# Fitting a nanobody to a helix-hairpin-helix protein

A surface that mixes positive charges with exposed nonpolar side chains poses a double problem: a binder must cover the nonpolar groups without leaving the charges stripped of water and unpaired. The target here, a helix-hairpin-helix domain-containing protein from Actinomycetota, presents such a surface. All structures and binding changes described are computational predictions, not observations.

Target sequence: MKKPKKSNQDLDISQAELDRYESLDREWREYGISAPARRALVDAKLYKVSDLRKISQSDLEDLHGMGKSAVARLKVLMNAKKIKFLP

Starting nanobody: QVQLQESGGGLVQPGGSLRLSCAASGSISSTYDVGWYRQAPGKQRELVAAIFSNGKTIYADSVKGRFTISRDNAKNTVYLQMNSLKPEDTAVYYCTAINRGTDAEYWGQGTQVTVSS

In silico complex, binder last:
């Protein structure tokens, strides 16, 4: 059931767009990153843990859909692999 | 509200083994990411191992093949089996738990592991 107010944006994700995210977000899905956070990462062209060296922590935290628990898990993964954010 | 209590640390010879335990005061099974960090004097705290709420594990490269993280959900306990210990493993080891639903983060007080001849 939907809320009384609807947004066309919520209804317009095409199957092609869903397939694209799934083709790019496998590593994030394996670690259990939430769907909004995975979309944020893919939209920022971040597909694997080593890509996180391409973004600062503050910019990552500011991505739409990136929650604190996702950031926390990403930081665990980064620490395990000795990956550092941009300064 | 979760309290974490580490045990099993101590003095051990190189090549020896220790098993660390982390007992939680409440359920930590289905909604928590849990892990072990360590900090040696003069160094930054670093991840040793984690087991995520979905069961996926990750290890620091320096401990792969030697350390194994596991959890016993019935006992609300997380373990770190440490084999083939090296002097470089000397550190204070901390158990951590992060609630995925609330983002609350909990840390134990730490247990000292010393690997020395």
């Amino acid at each position: 059931m939907k809320k009384p107010k609807k947004s066309n944006q919520d209804l317009d994700i095409s199957q092609a767009e869903l397939d694209r995210y799934e083709s790019l977000d496998r590593e994030w899905r394996e670690y259990g990153i939430s769907a909004p956070a995975r979309r944020a990462l893919v939209d920022a062209k971040l597909y694997k843990v080593s890509d996180l060296r391409k973004i600062s922590q503050s910019d990552l935290e500011d991505l739409h859909g990136m929650g604190k628990s996702a950031v926390a898990r990403l930081k665990v993964l980064m620490n395990a692999k000795k990956i550092k954010f941009l300064p | 509200q979760v309290q974490l209590q580490e045990s099993g640390g101590g003095l051990v010879q190189p090549g020896g083994s220790l098993r660390l335990s982390c007992a939680a005061s409440g359920s930590i099974s289905s909604t928590y990411d849990v892990g072990w960090y360590r900090q040696a004097p003069g160094k930054q705290r670093e991840l040793v191992a984690a087991i995520f709420s979905n069961g996926k594990t990750i290890y620091a490269d320096s401990v792969k093949g030697r350390f194994t993280i596991s959890r016993d959900n019935a006992k609300n306990t997380v373990y770190l089996q440490m084999n083939s210990l090296k002097p470089e493993d000397t550190a204070v080891y901390y158990c951590t738990a992060i609630n995925r639903g609330t983002d609350a983060e909990y840390w134990g007080q730490g247990t000292q592991v010393t690997v020395s001849s």

Numbering is sequential along each chain and follows no antibody scheme. The site includes target Tyr31 and a helix bearing Lys68, Ser69, Arg73, Val76, Leu77 and Ala80. The binder meets it with all three variable loops (CDRs) and its framework, where Leu47 rests on target Val76, Asn79 and Ala80, and Glu46 pairs with target Lys82. Each design alters the template, meaning the best binder so far.

## p.Phe52Asp

Binder Phe52, in CDR2, lies against target Arg73, Val76 and Leu77. In the aspartate variant, predicted recognition of the target is far poorer than in the template. No reliable binding arrangement emerges. A short carboxylate probably cannot replace a ring that covers nonpolar side chains, even with an arginine nearby.

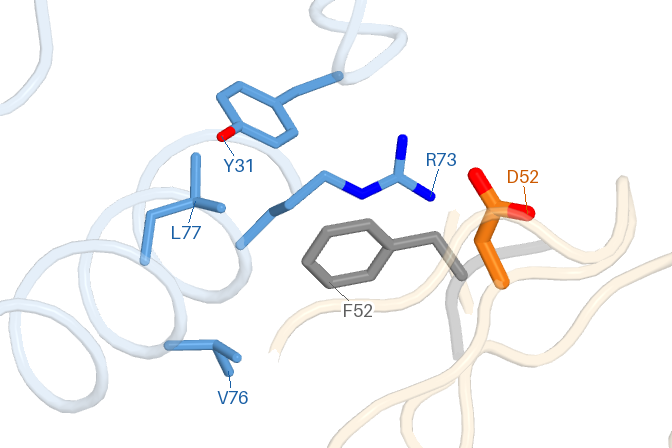
Superimposed view of p.Phe52Asp, with the old side chain gray, the new one orange, and target Tyr31, Arg73, Val76 and Leu77 blue. Each close-up shows one of several predicted models, with close polar atoms joined by dashes; the text follows the consensus of the predictions, so the two can differ.

## p.Asp33Gln/p.Phe52Trp

Glutamine replaces CDR1 Asp33, which forms a salt bridge with target Arg73, while tryptophan enlarges the ring at binder position 52. The pair is predicted to make the binder far inferior to the template. The model finds no dependable placement. Lost charge pairing, added bulk or both could be responsible.

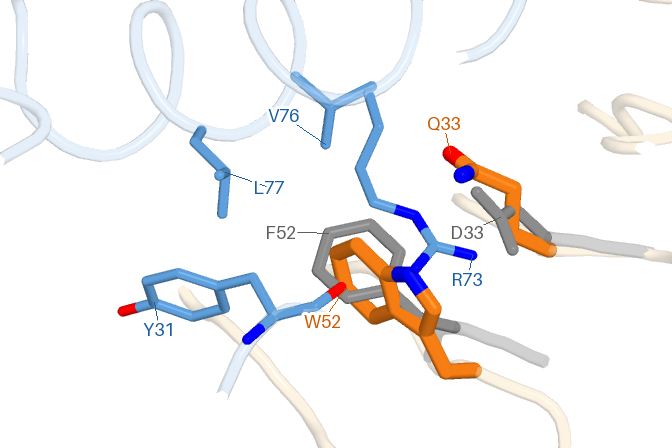
Superimposed view of p.Asp33Gln/p.Phe52Trp with target Tyr31, Arg73, Val76 and Leu77.

## p.Phe52Gln/p.Asn54Thr

Binder Phe52 trades its helix-covering ring for an amide, and threonine replaces CDR2 Asn54, which grazes target Glu30, Tyr31 and Gly32. The variant is modelled as a worse binder than the template. It docks differently, with Gln52 hydrogen-bonding to target His64 and the backbone of Asp62 and Leu63, while binder Thr54 has no lasting contact. Losing the ring plausibly loosens the original arrangement.

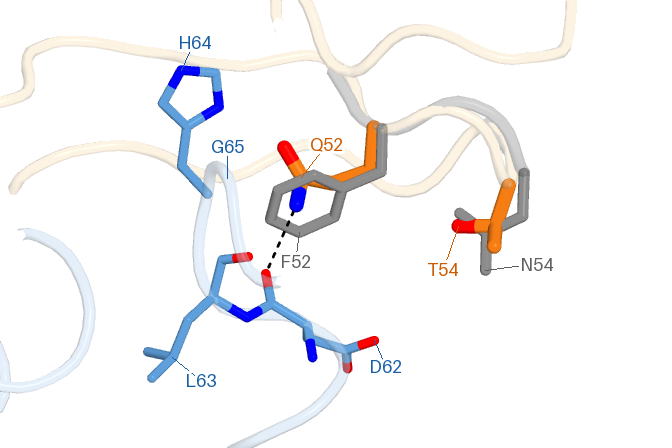
Superimposed view of p.Phe52Gln/p.Asn54Thr with target Asp62, Leu63 and His64.

## p.Arg100Gln

CDR3 Arg100 hydrogen-bonds to the backbone of target Ser69 and lies against both Ser69 and the like-charged Arg73. With glutamine here, computed engagement improves, and this design becomes the template. Gln100 still bonds to target Ser69 and adds a hydrogen bond to Arg73. A neutral amide probably relieves repulsion while preserving polar contact.

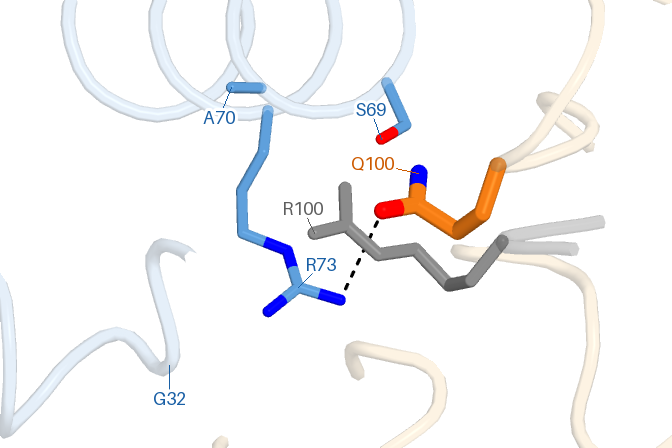
The p.Arg100Gln change beside target Ser69 and Arg73.

## p.Asp33Gln

Binder Asp33, the salt-bridge partner of target Arg73, now becomes glutamine on its own. Predicted binding moves sharply downward from the template, and no trustworthy complex forms. The isolated change suggests that the negative charge, perhaps with aspartate's shorter reach, supplies something a neutral amide cannot.

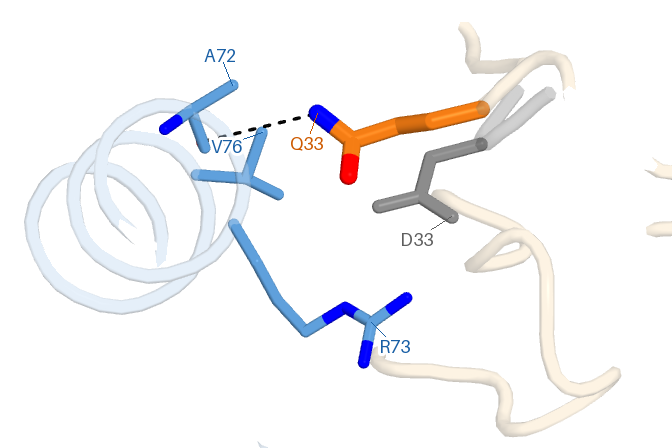
The p.Asp33Gln change beside target Ala72, Arg73 and Val76.

## p.Ile98Ser/p.Asp103Tyr

Two CDR3 residues change: Ile98, which skims target Ala72 and Val76, becomes serine, and Asp103, here only brushing target Lys68 and Ala72, becomes tyrosine. Predicted recognition is about equal to that of the template, which is retained. Ser98 makes no persistent contact, Tyr103 leans on target Ser69, and binder Phe52 gains contact with target Tyr31. The old side chains probably contribute little in this template.

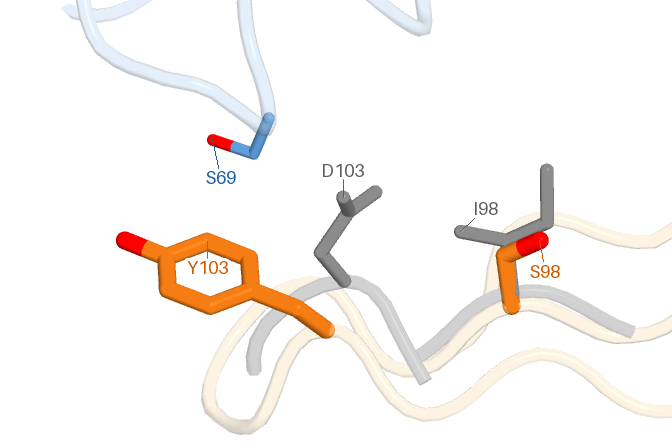
Superimposed view of p.Ile98Ser/p.Asp103Tyr with target Ser69.

## p.Ile58Phe

CDR2 Ile58 sits among target Tyr31, Leu77 and Ala80. Phenylalanine here is expected to make the binder inferior to the template. The ring touches target Tyr31, Val76 and Leu77, and binder Asp61 and Asp103 gain contacts. However, binder Glu46 loses its salt bridge, and Leu47 loses its hydrogen bond to target Asn79 and its contact with Ala80. The larger side chain may displace the framework.

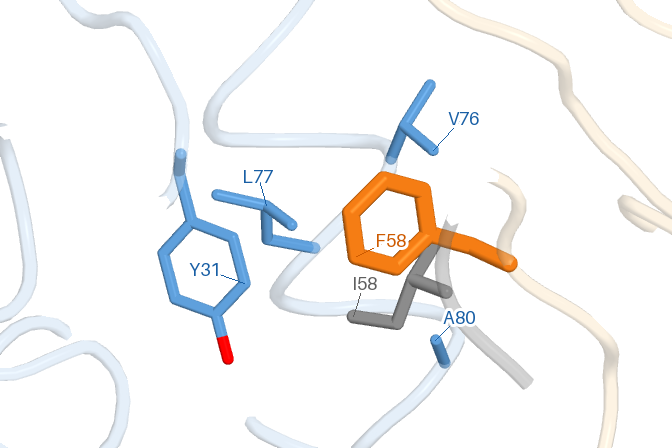
The p.Ile58Phe change among target Tyr31, Val76, Leu77 and Ala80.

## p.Phe52Arg/p.Ile98Val

Arginine replaces the binder ring that covers target Arg73, Val76 and Leu77, and valine shortens the lightly engaged binder Ile98. The variant is modelled as a much worse binder than the template. It relocates, with Arg52 bonding to the backbone of target Glu61, Leu63 and Met66, and binder Val98 meeting target Pro36 and Gly65. A cation probably suits the original patch poorly, although its effect is not isolated.

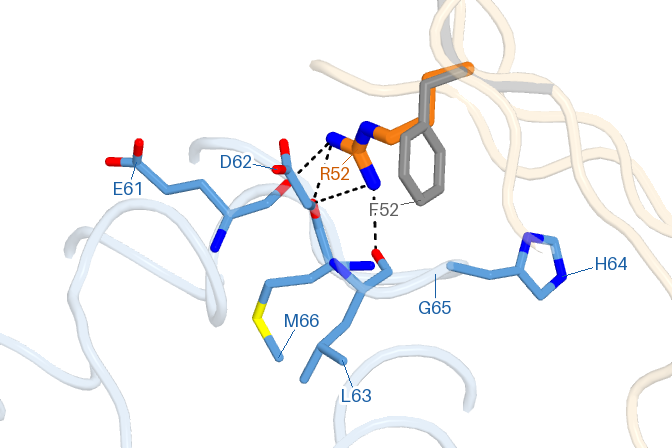
Superimposed view of p.Phe52Arg with target Glu61, Asp62, Leu63 and Met66.

## p.Asn54His/p.Ile58Val

Histidine replaces binder Asn54, which only grazes target Tyr31, Gly32 and Arg73. Valine replaces binder Ile58, which contacts target Tyr31, Leu77 and Ala80. Computed engagement improves, and both changes enter the template.

His54 bonds to the backbone of target Glu30 and lies on Tyr31 and Gly32, while binder Val58 keeps only target Leu77. Binder Asp33 and Phe52 now nestle against target Arg73 and Tyr31, respectively. The loops may seat more closely, but neither change can take sole credit.

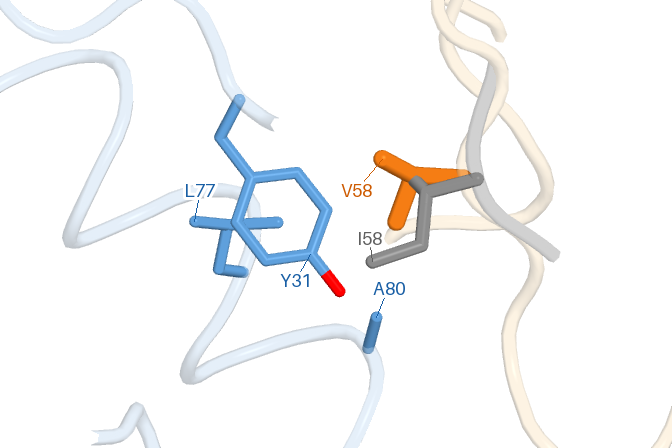
The p.Ile58Val change beside target Tyr31, Leu77 and Ala80.

## p.Ile98Phe

Binder Ile98, which has no stable target contact in this template, becomes phenylalanine. Predicted binding moves upward, and the change is carried forward. Phe98 rests on target Ser69 and Ala72. Those small residues probably leave room for a ring that reaches surface the isoleucine misses.

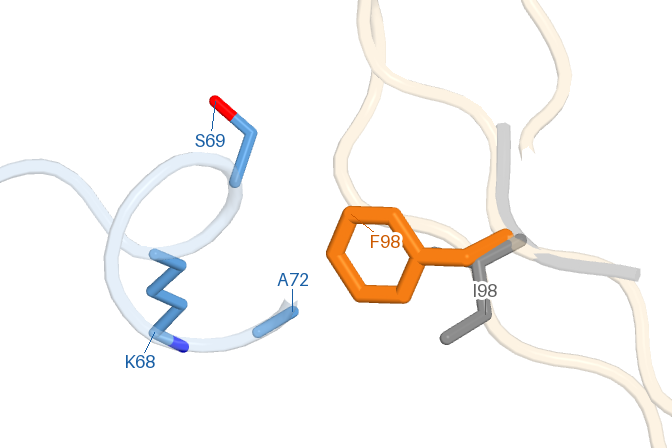
The p.Ile98Phe change beside target Lys68, Ser69 and Ala72.

## p.Ser53Lys

CDR2 Ser53 hydrogen-bonds to target Arg73. In the lysine variant, predicted recognition is far poorer than in the template. The model cannot place the binder with confidence. A long, positive side chain probably crowds or repels the arginine.

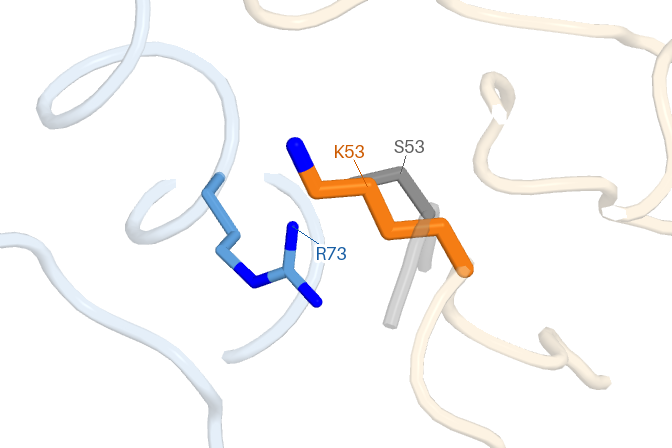
The p.Ser53Lys change beside target Arg73.

## p.Ser53Ala

Alanine removes the hydroxyl from the same serine, the hydrogen-bond partner of target Arg73. The change is predicted to leave the binder roughly on par with the template, which keeps serine. Ala53 scarcely reaches the arginine. The bond therefore seems dispensable, pointing to size or charge as the difficulty with lysine.

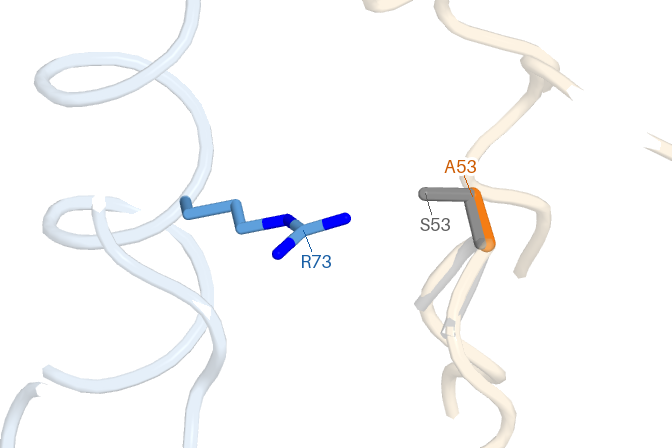
The p.Ser53Ala change beside target Arg73.

## p.Asp33Ser/p.Tyr59His

Serine replaces binder Asp33, paired with target Arg73, and histidine replaces CDR2 Tyr59, which brushes target Ala80. The variant is modelled as a much worse binder than the template. In a different docking arrangement, Ser33 bonds to target His64 and binder His59 has no regular partner. Loss of the salt bridge is the likelier cause, given the result for p.Asp33Gln.

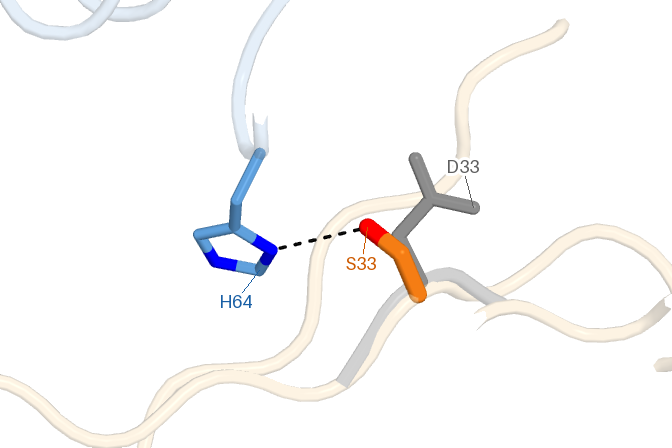
Superimposed view of p.Asp33Ser with target His64.

## p.Ala50Arg/p.His54Asp

CDR2 Ala50, just within reach of target Val76, becomes arginine. Aspartate replaces binder His54, which lies on target Tyr31 and Gly32 and now bonds to Arg73 and the backbone of Glu30 and Gly32. Computed engagement is greatly reduced relative to the template.

Arg50 contacts target Val76, and binder Asp61 pairs with target Lys81. Binder Asp54 gains a salt bridge to target Arg73 as binder Asp33 loses its own. The two aspartates may compete for one partner, though the added arginine could also disturb the fit.

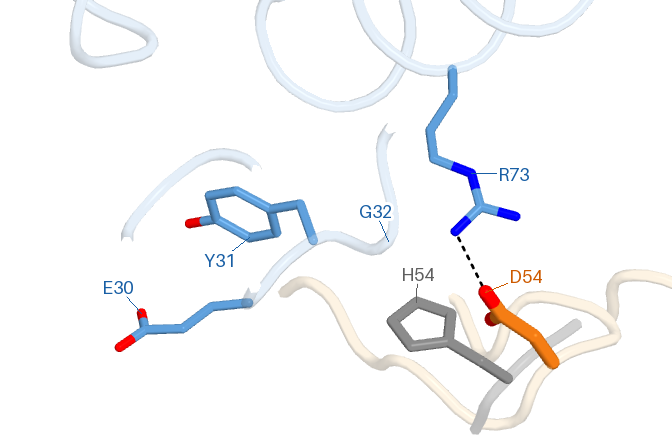
The p.His54Asp change beside target Glu30, Tyr31, Gly32 and Arg73.

## p.Ala50Trp/p.Phe52Trp

Tryptophans replace binder Ala50, near target Val76, and binder Phe52, which spans target Tyr31, Arg73, Val76 and Leu77. Predicted binding falls steeply from the template. Both rings touch target Val76, but Trp52 misses target Tyr31, and binder His54 loses target Gly32. Their combined bulk may wedge neighboring contacts apart.

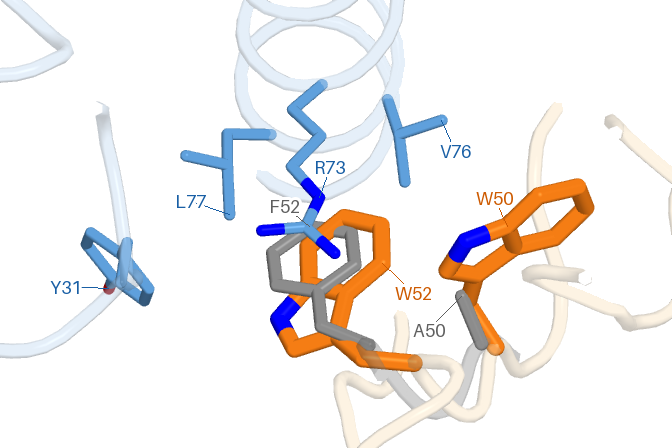
The p.Ala50Trp/p.Phe52Trp changes beside target Tyr31, Arg73, Val76 and Leu77.

## p.Val58Ile/p.Gln100Arg

Two binder positions revert to their starting residues: Val58, which touches target Leu77, and Gln100, which engages target Ser69 and Arg73. Predicted recognition is far poorer than in the template. The binder shifts, with Ile58 grazing target His64 and binder Arg100 meeting target Gly67 and Lys68. Renewed repulsion may contribute, but the contacts do not explain why residues tolerated at the start now move the binder.

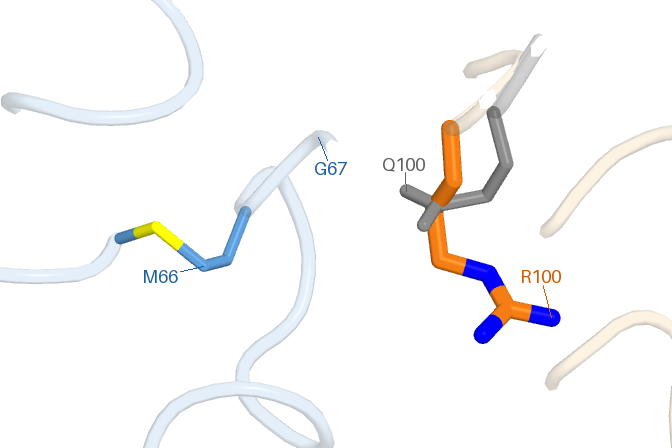
Superimposed view of p.Gln100Arg with target Met66 and Gly67.

## p.Asp33Ser/p.Asp103Leu

Serine replaces binder Asp33, paired with target Arg73, and leucine replaces binder Asp103, which now touches target Lys68 and bonds to the Ser69 backbone. The variant is modelled as a much worse binder than the template. No convincing arrangement is found. This agrees with the other replacements of Asp33 and leaves the effect of leucine unresolved.

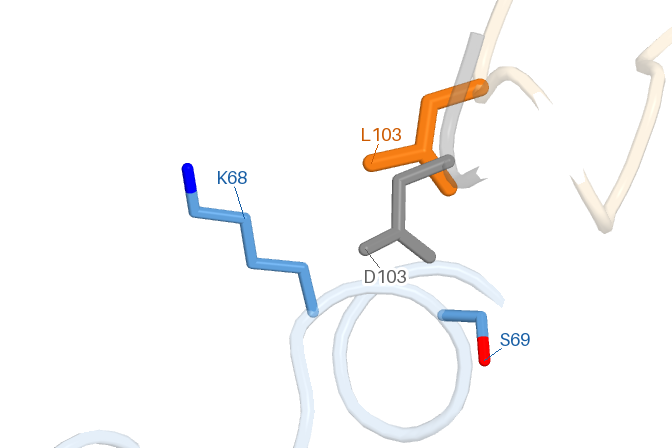
The p.Asp103Leu change beside target Lys68 and Ser69.

## The resulting binder

The best design carries p.Asn54His/p.Ile58Val/p.Ile98Phe/p.Arg100Gln. It is predicted to bind far better than the starting nanobody, and its interface is modelled with confidence.

Final sequence: QVQLQESGGGLVQPGGSLRLSCAASGSISSTYDVGWYRQAPGKQRELVAAIFSHGKTVYADSVKGRFTISRDNAKNTVYLQMNSLKPEDTAVYYCTAFNQGTDAEYWGQGTQVTVSS

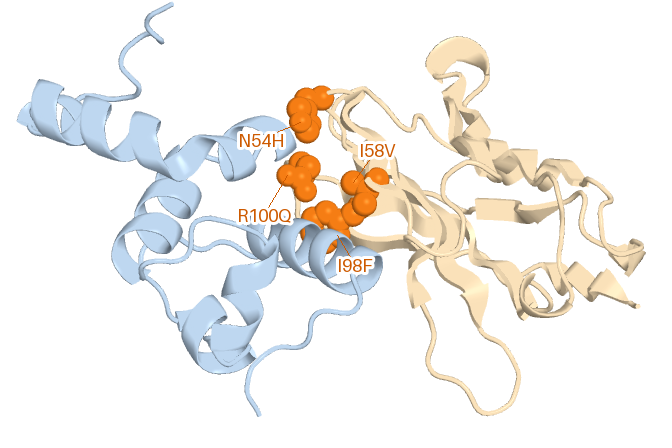
The whole complex, with the target pale blue, the binder pale orange and the side chains that differ from the start as orange spheres.

The predictions favor a binder organized around target Arg73 and the nonpolar patch beside it. Binder position 33 calls for aspartate to pair with the arginine, and position 52 for phenylalanine to cover target Tyr31, Val76 and Leu77. Every design that replaces either fares worse. Nearby, the binder does best with neutral glutamine at 100 and a small residue, serine or alanine, at 53.

At the edges, the predictions favor binder Phe98 over target Ser69 and Ala72, and binder His54 and Val58 as a pair, facing the target's Glu30 to Gly32 segment and Leu77. Framework Glu46 and Leu47 hold the far end of the helix, although neither is varied.

The predictions disfavor positive side chains near target Arg73 and an aromatic ring at binder position 58. Bulk at 50 and aspartate at 54 are also suspect, though tested only alongside other changes. A new contact appears to help only when the existing ones around the arginine and along the helix largely survive.